# An antibody Fv against an acidic face of a RidA protein

The target is a RidA family protein from Actinomycetes. The site is a patch of helices and loops rich in aspartate and glutamate, interspersed with basic and nonpolar residues. Its charged groups are comfortable in water, so a binder that covers them must offer suitable partners in exchange. Every structure and binding outcome here is computed, not measured.

Target sequence: MSRRRIYEIPGVNHGAAPIPMAARVGNLFQSSGISGRNPENNELPEDGVAQVDFAFANARTLLDVAGVGLDEVVFLEVVLEDNSLRDDINRHWLDWYPDAQDRPARHTTVRELPGHLKMQLRIEAWTESTK

Starting Fv: VH: QVQLQQSDAELVKPGASVKISCKASGYTFTSYGMHWVKQKPEQGLEWIGYILPYIGLTKYNEKFKGKATLTADKSSSTAYMQLNSLTSEDSAVYFCKMGLFYYWGQGTTLTVSS VL: DIVMTQSQKFMSTSLGNRVSVTCKASQNIRRELAWFQQKPGQSPKTLIYSASSRFSGVPDRFTGSGSGTDFTLTINNVQSEDLAEYFCQQYRRALPTFGGGTKLEIK

Here is the predicted structure of the unmutated complex.
Amino acid sequence: MSRRRIYEIPGVNHGAAPIPMAARVGNLFQSSGISGRNPENNELPEDGVAQVDFAFANARTLLDVAGVGLDEVVFLEVVLEDNSLRDDINRHWLDWYPDAQDRPARHTTVRELPGHLKMQLRIEAWTESTK
Amino acid sequence: QVQLQQSDAELVKPGASVKISCKASGYTFTSYGMHWVKQKPEQGLEWIGYILPYIGLTKYNEKFKGKATLTADKSSSTAYMQLNSLTSEDSAVYFCKMGLFYYWGQGTTLTVSS
Amino acid sequence: DIVMTQSQKFMSTSLGNRVSVTCKASQNIRRELAWFQQKPGQSPKTLIYSASSRFSGVPDRFTGSGSGTDFTLTINNVQSEDLAEYFCQQYRRALPTFGGGTKLEIK
Repeated sequence: MSRRRIYEIPGVNHGAAPIPMAARVGNLFQSSGISGRNPENNELPEDGVAQVDFAFANARTLLDVAGVGLDEVVFLEVVLEDNSLRDDINRHWLDWYPDAQDRPARHTTVRELPGHLKMQLRIEAWTESTK
Repeated sequence: QVQLQQSDAELVKPGASVKISCKASGYTFTSYGMHWVKQKPEQGLEWIGYILPYIGLTKYNEKFKGKATLTADKSSSTAYMQLNSLTSEDSAVYFCKMGLFYYWGQGTTLTVSS
Repeated sequence: DIVMTQSQKFMSTSLGNRVSVTCKASQNIRRELAWFQQKPGQSPKTLIYSASSRFSGVPDRFTGSGSGTDFTLTINNVQSEDLAEYFCQQYRRALPTFGGGTKLEIK
């Protein structure tokens, strides 16, 4: 069996790009870019706030598939096309991590994104998952 | 103050449908998921599902797929749960809940008389 | 599914005593556990999240402890208003599950 595990989630993928949604070796989990695509129809909404909502929902699904808890996340990378979406990131962040003494690291970059992406997430975790 | 005001108790016949409402106030309705929970005496609490009100995304406990349908109306800050094809097993108190564990509605008692 | 077990369905105590309610998870949930209080005829209220963090407005006589699979809610200096049923809930997975509850009686 491969020492690397890969993870996919229904309805959200990287299209023609040959990358999984996430991979794990031992305790180290890393996701690929997690977009704000609607998992029911694989469509990308034009509304950046909607993309943020879908991206966090997709991230939660990915963590669940991989057996990774929110308390095992070490790092959240956020890429935004428009810094105004930072407030929408923060409301999900505070929902996931309400205890200021128990939060992952986070880094946000503002840059151009391909296609119509308004934002993207990436997660790193140290997990004891057996999935 | 966060408040979740649920619709009144319902007495319905088997085979009918019912739509329970949960009106939110004291916070931004679209900022948190709305969860629904069933409570029966002796069976405890069961999570039914949630809706993200801004995008309308739903997720269901597999046990309740086809039984429950979750919707939300952003303009009235109100979440809804429709229960279909009612039987006596659906008699329970139903709660809406803000987020994973934050605030609970007062509950709506559903009685399905056989 | 992650099964949450509260082995004691009923507990009795006296005013001023210390009481501990236990909850076991069928698999490691680390600290992703909440405690709720439900007084007779009322909806549940959140007491504890993240295993040990008190929710807003909860008296400090309520404390949570544990991680992994074994969790405890401790009520110090029990008051008459603490007559209630206490539930644990895991949220490590997108499908939350609840313990069966522990009814606390005060003699």

Numbering runs sequentially along each chain. Antibody residues are marked heavy or light, and each trial is compared with the parent, the best design so far.

## Trial 1: light R to L at position 93

Light R93, in CDR-L3, forms a salt bridge with target D64 and touches G67, but lies near the positive K131. Predicted binding is about the same with leucine, so the parent stays. Leucine only grazes target R60 and D64. Relief from repulsion may offset the lost salt bridge.

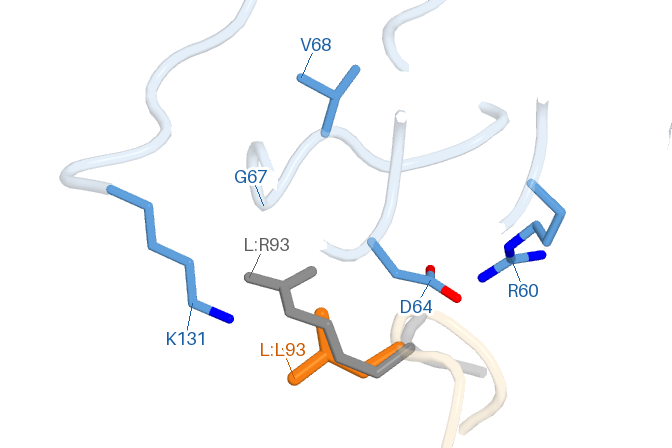
Light R to L at position 93 near target R60, D64 and K131, with the old side chain gray, the new one orange and target residues blue. Throughout, dashed lines are the polar contacts of just the one model drawn; some don't hold up in repeat predictions, and the text doesn't count them.

## Trial 2: light R to K at position 30 and A to I at position 94

In CDR-L1, light R30 lies against target D71 and E72, pairing with D71. Light A94 touches target D64 and hydrogen-bonds to it through the backbone. The variant is a better predicted binder and becomes the parent. Lysine pairs with E72 instead, while isoleucine keeps the backbone bond and also reaches target R60. Added packing may help, but neither mutation is tested alone.

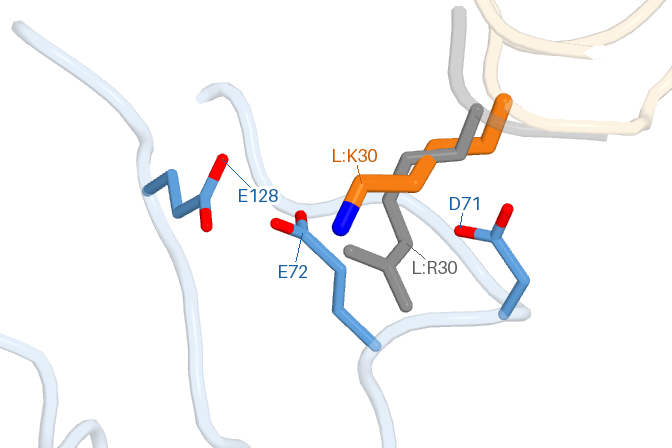
Light R to K at position 30, with target D71, E72 and E128.

## Trial 3: heavy S to W at position 31 and Y to H at position 102; light I to F at position 94

Heavy S31 contacts target R91, heavy Y102 hydrogen-bonds to target D95, and light I94 rests on target R60 and D64. Predicted binding is far weaker, and all three mutations are dropped. No reliable complex emerges. The larger rings at heavy 31 and light 94 could crowd the interface, though the cause is unresolved.

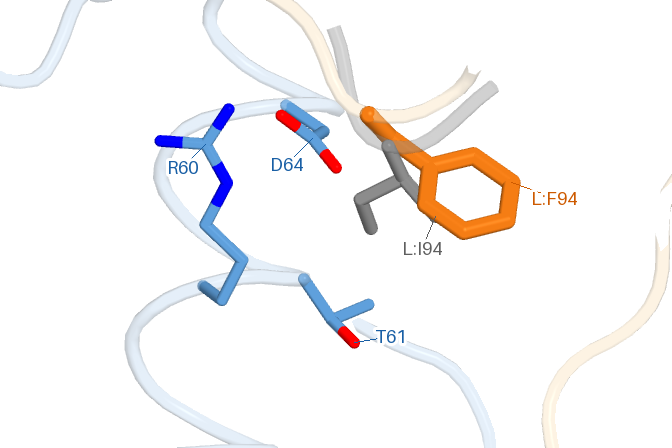
Light I to F at position 94, with target R60, T61 and D64.

## Trial 4: light E to D at position 32

Light E32, in CDR-L1, hydrogen-bonds to the backbone of target L70 and D71, despite sharing D71's charge. By the model, the variant is less likely to bind, and the parent stands. Aspartate, one carbon shorter, loses those bonds while staying near D71. In this parent, it seems to keep the repulsion without the compensation.

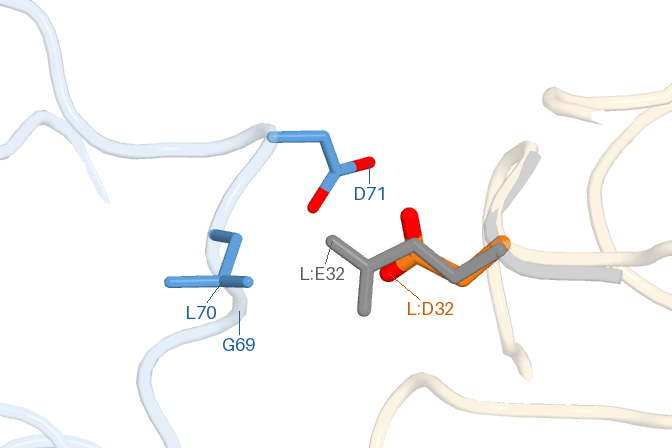
Light E to D at position 32, with target G69, L70 and D71.

## Trial 5: light R to Y at position 92

Light R92, in CDR-L3, forms salt bridges with target D71 and E72, touches G69, and bonds to R60 through its backbone. The mutation yields a poorer predicted binder and is discarded. Tyrosine retains the G69 and R60 contacts and hydrogen-bonds to E72, but a neutral hydroxyl is probably a poor substitute for a positive charge beside these acids.

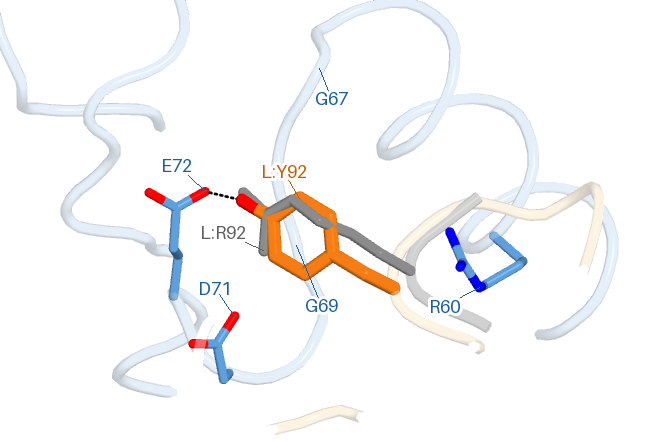
Light R to Y at position 92, with target R60, G69, D71 and E72.

## Trial 6: heavy K to Q at position 59; light R to N at position 92 and I to D at position 94

Heavy K59 brushes target T61, light R92 pairs with target D71 and E72, and light I94 contacts target R60 and D64. This combination is much less likely to bind, by the model, and is rejected. The antibody shifts on the target. Glutamine bonds to T61, asparagine to L70 and D71, and aspartate pairs with K131 but sits near the negative D64. These new polar contacts apparently cannot repay the lost arginine salt bridges and the added repulsion.

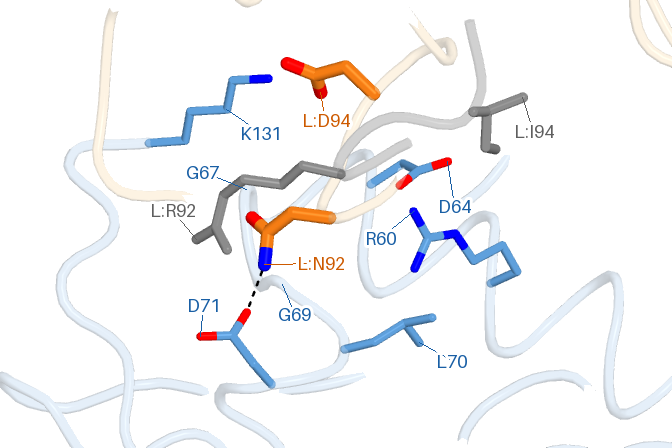
Light R to N at position 92 and I to D at position 94, with target R60, D64, L70, D71 and K131.

## Trial 7: heavy Y to F at position 32; light R to Y at position 92

Heavy Y32, in CDR-H1, skims target D95, while light R92 bridges target D71 and E72. Predicted binding is weaker, leaving the parent in place. Phenylalanine skims D95 much as before, and the new tyrosine forms no salt bridges. Given trial 5, the light mutation could explain the decline.

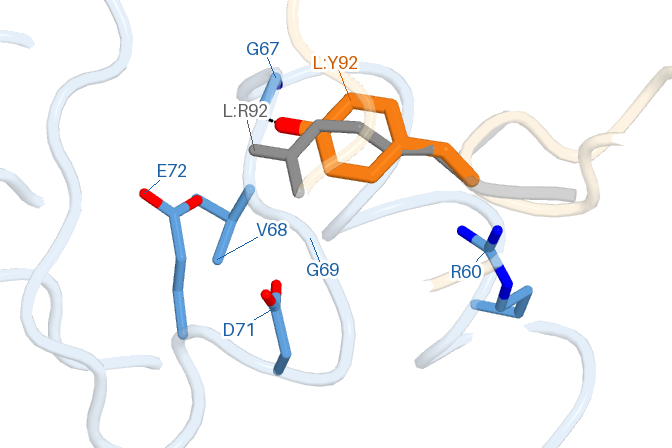
Light R to Y at position 92, with target G67, G69, D71 and E72.

## Trial 8: heavy L to S at position 52 and Y to F at position 54

In CDR-H2, heavy L52 just reaches target D53 and A57. Heavy Y54 lies against target D47, V49 and A50 and hydrogen-bonds to D47. The result is a far poorer predicted binder, and neither mutation is kept. The model cannot place it with confidence. Losing the tyrosine hydroxyl, the leucine's nonpolar bulk, or both may be responsible.

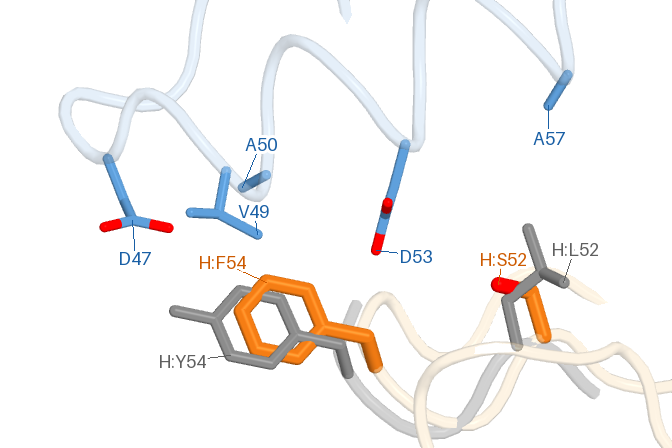
Heavy L to S at position 52 and Y to F at position 54, with target D47, V49, A50, D53 and A57.

## Trial 9: heavy F to D at position 101 and Y to G at position 102

In CDR-H3, heavy F101 grazes target P98 and heavy Y102 hydrogen-bonds to target D95. The model rates the variant less likely to bind, so the parent remains. Aspartate brings negative charge close to D95, and glycine makes no lasting contact. Both changes plausibly hurt.

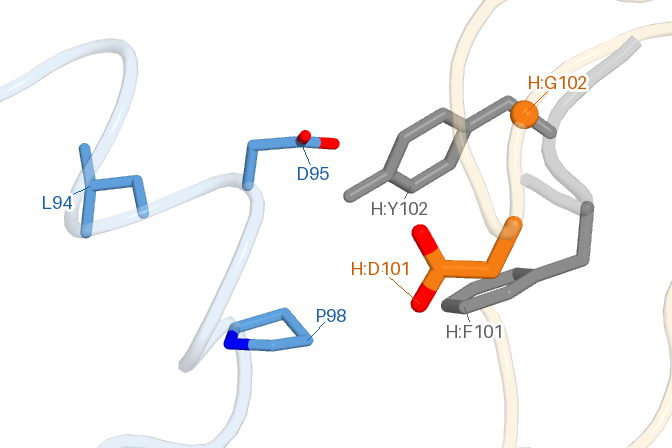
Heavy F to D at position 101 and Y to G at position 102, with target L94, D95 and P98.

## Trial 10: light K to R at position 30, E to D at position 32 and R to Y at position 92

Light K30 pairs with target E72, light E32 bonds to the backbone of target L70 and D71, and light R92 pairs with both target acids. Predicted binding is much weaker, and the set is discarded. Arginine preserves the lysine's contacts, but the backbone bonds from light 32 and salt bridges from light 92 vanish. The losses seen in trials 4 and 5 may compound.

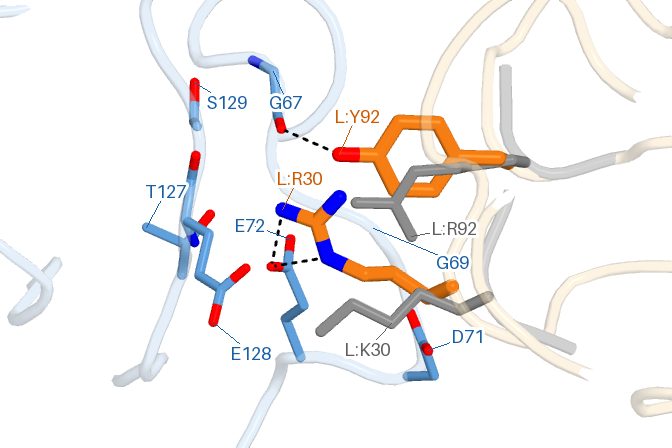
Light R to Y at position 92 and K to R at position 30, with target G69, D71, E72 and E128.

## Trial 11: heavy L to K at position 57; light R to I at position 31

Heavy L57, in CDR-H2, sits against target E40 and F54, while light R31 has slight contact with target D71. By the model, binding is far less likely, and the parent is retained. No dependable pose is found. Lysine may suit the F54 ring poorly, and isoleucine removes a positive charge near D71, but their effects cannot be separated.

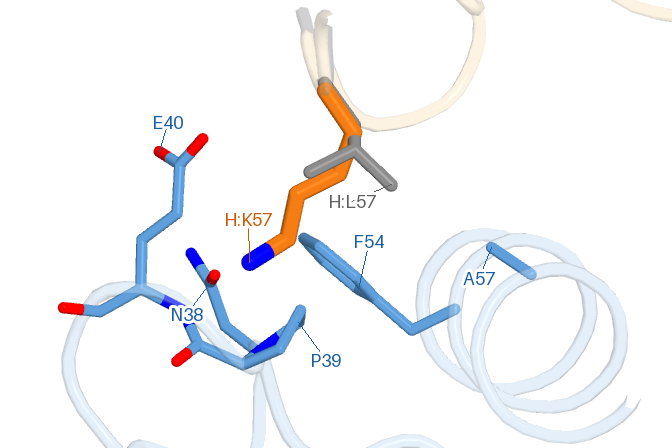
Heavy L to K at position 57, laid onto the parent's pose, with target P39, E40 and F54.

## Trial 12: heavy G to P at position 33; light E to D at position 32 and P to A at position 96

Heavy G33 and light P96 have no steady target contacts, and light E32 bonds to the backbone of target L70 and D71. Predicted binding is stronger, and all three mutations enter the parent. Proline grazes target D95, alanine makes no lasting contact, and aspartate again loses the backbone bonds. The bond to target R91 moves from heavy S31 to heavy T30. These contacts do not explain the gain. Since the aspartate alone was unfavorable, altered loop shape or stiffness from the other mutations may be responsible.

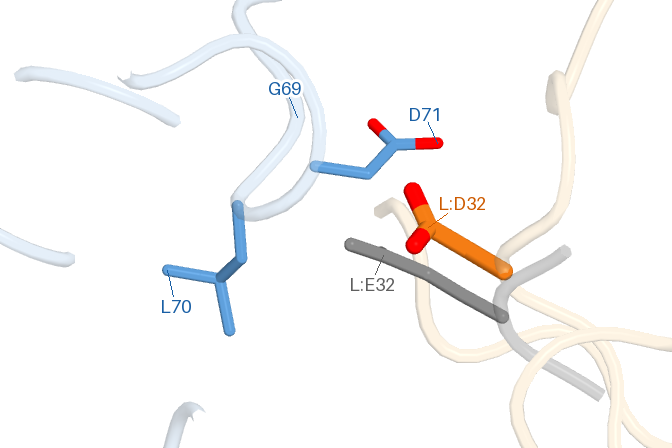
Light E to D at position 32, with target G69, L70 and D71.

## Trial 13: heavy Y to F at position 54; light I to H at position 94

Heavy Y54 bonds to target D47 and covers V49 and A50, while light I94 contacts target R60 and D64. The pair makes a much poorer predicted binder and is dropped. No trustworthy complex forms. This echoes both the missing hydroxyl of trial 8 and the ring at light 94 in trial 3, so either could be the cause.

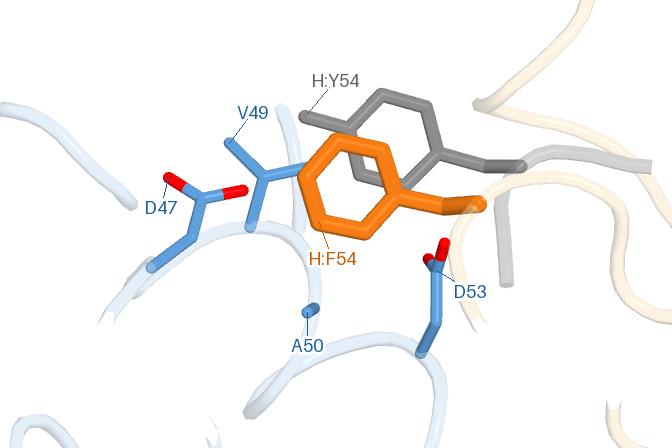
Heavy Y to F at position 54, with target D47, V49, A50 and D53.

## Trial 14: heavy L to F at position 52

Heavy L52 makes only glancing contact with target D53 and A57. With phenylalanine, the design is more likely to bind, by the model, and becomes the parent. The ring settles against target A57 and H92, probably filling space that leucine left open. Here the gain belongs to a single mutation.

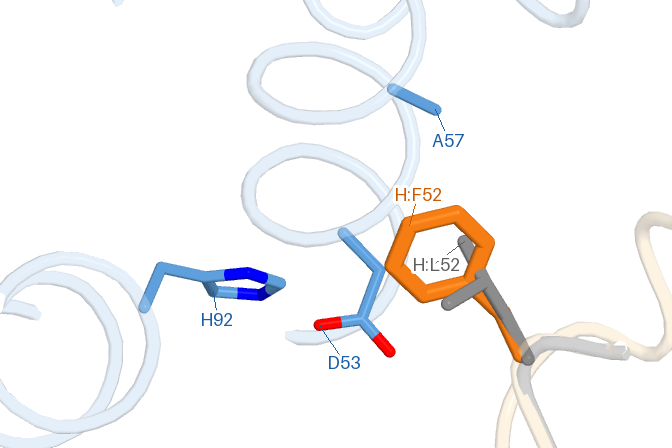
Heavy L to F at position 52, with target D53, A57 and H92.

## What this target wants from a binder

The best design comes from trial 14 and is a far better predicted binder than the start, with a confidently modelled interface. It carries heavy P33 and F52 and light K30, D32, I94 and A96.

Final Fv: VH: QVQLQQSDAELVKPGASVKISCKASGYTFTSYPMHWVKQKPEQGLEWIGYIFPYIGLTKYNEKFKGKATLTADKSSSTAYMQLNSLTSEDSAVYFCKMGLFYYWGQGTTLTVSS VL: DIVMTQSQKFMSTSLGNRVSVTCKASQNIKRDLAWFQQKPGQSPKTLIYSASSRFSGVPDRFTGSGSGTDFTLTINNVQSEDLAEYFCQQYRRILATFGGGTKLEIK

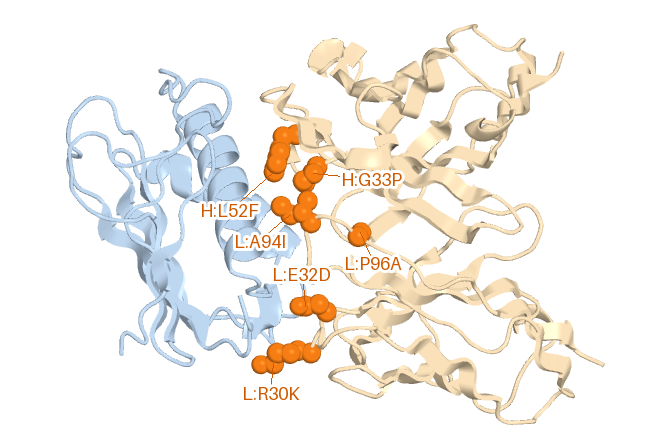
The final complex, with the target pale blue, the binder pale orange and side chains that differ from the start as orange spheres.

On the light chain, the predictions favor positive charge facing target D71 and E72, most clearly arginine at 92, accompanied by lysine at 30. Isoleucine at 94 fits against target R60 and D64, while 93 tolerates losing its charge.

On the heavy chain, they favor phenylalanine at 52 against target A57 and H92. The best design also keeps tyrosine at 54 bonded to target D47, nonpolar residues at 55 and 57 over target F54, and aromatics at 101 and 102 beside target D95 and P98, though none of these is tested alone.

The predictions argue against neutralizing light 92, or shortening light E32 without accompanying changes. More tentatively, they discourage new acids near target D64 or D95, rings at light 94, lysine at heavy 57, and removing the hydroxyl at heavy 54.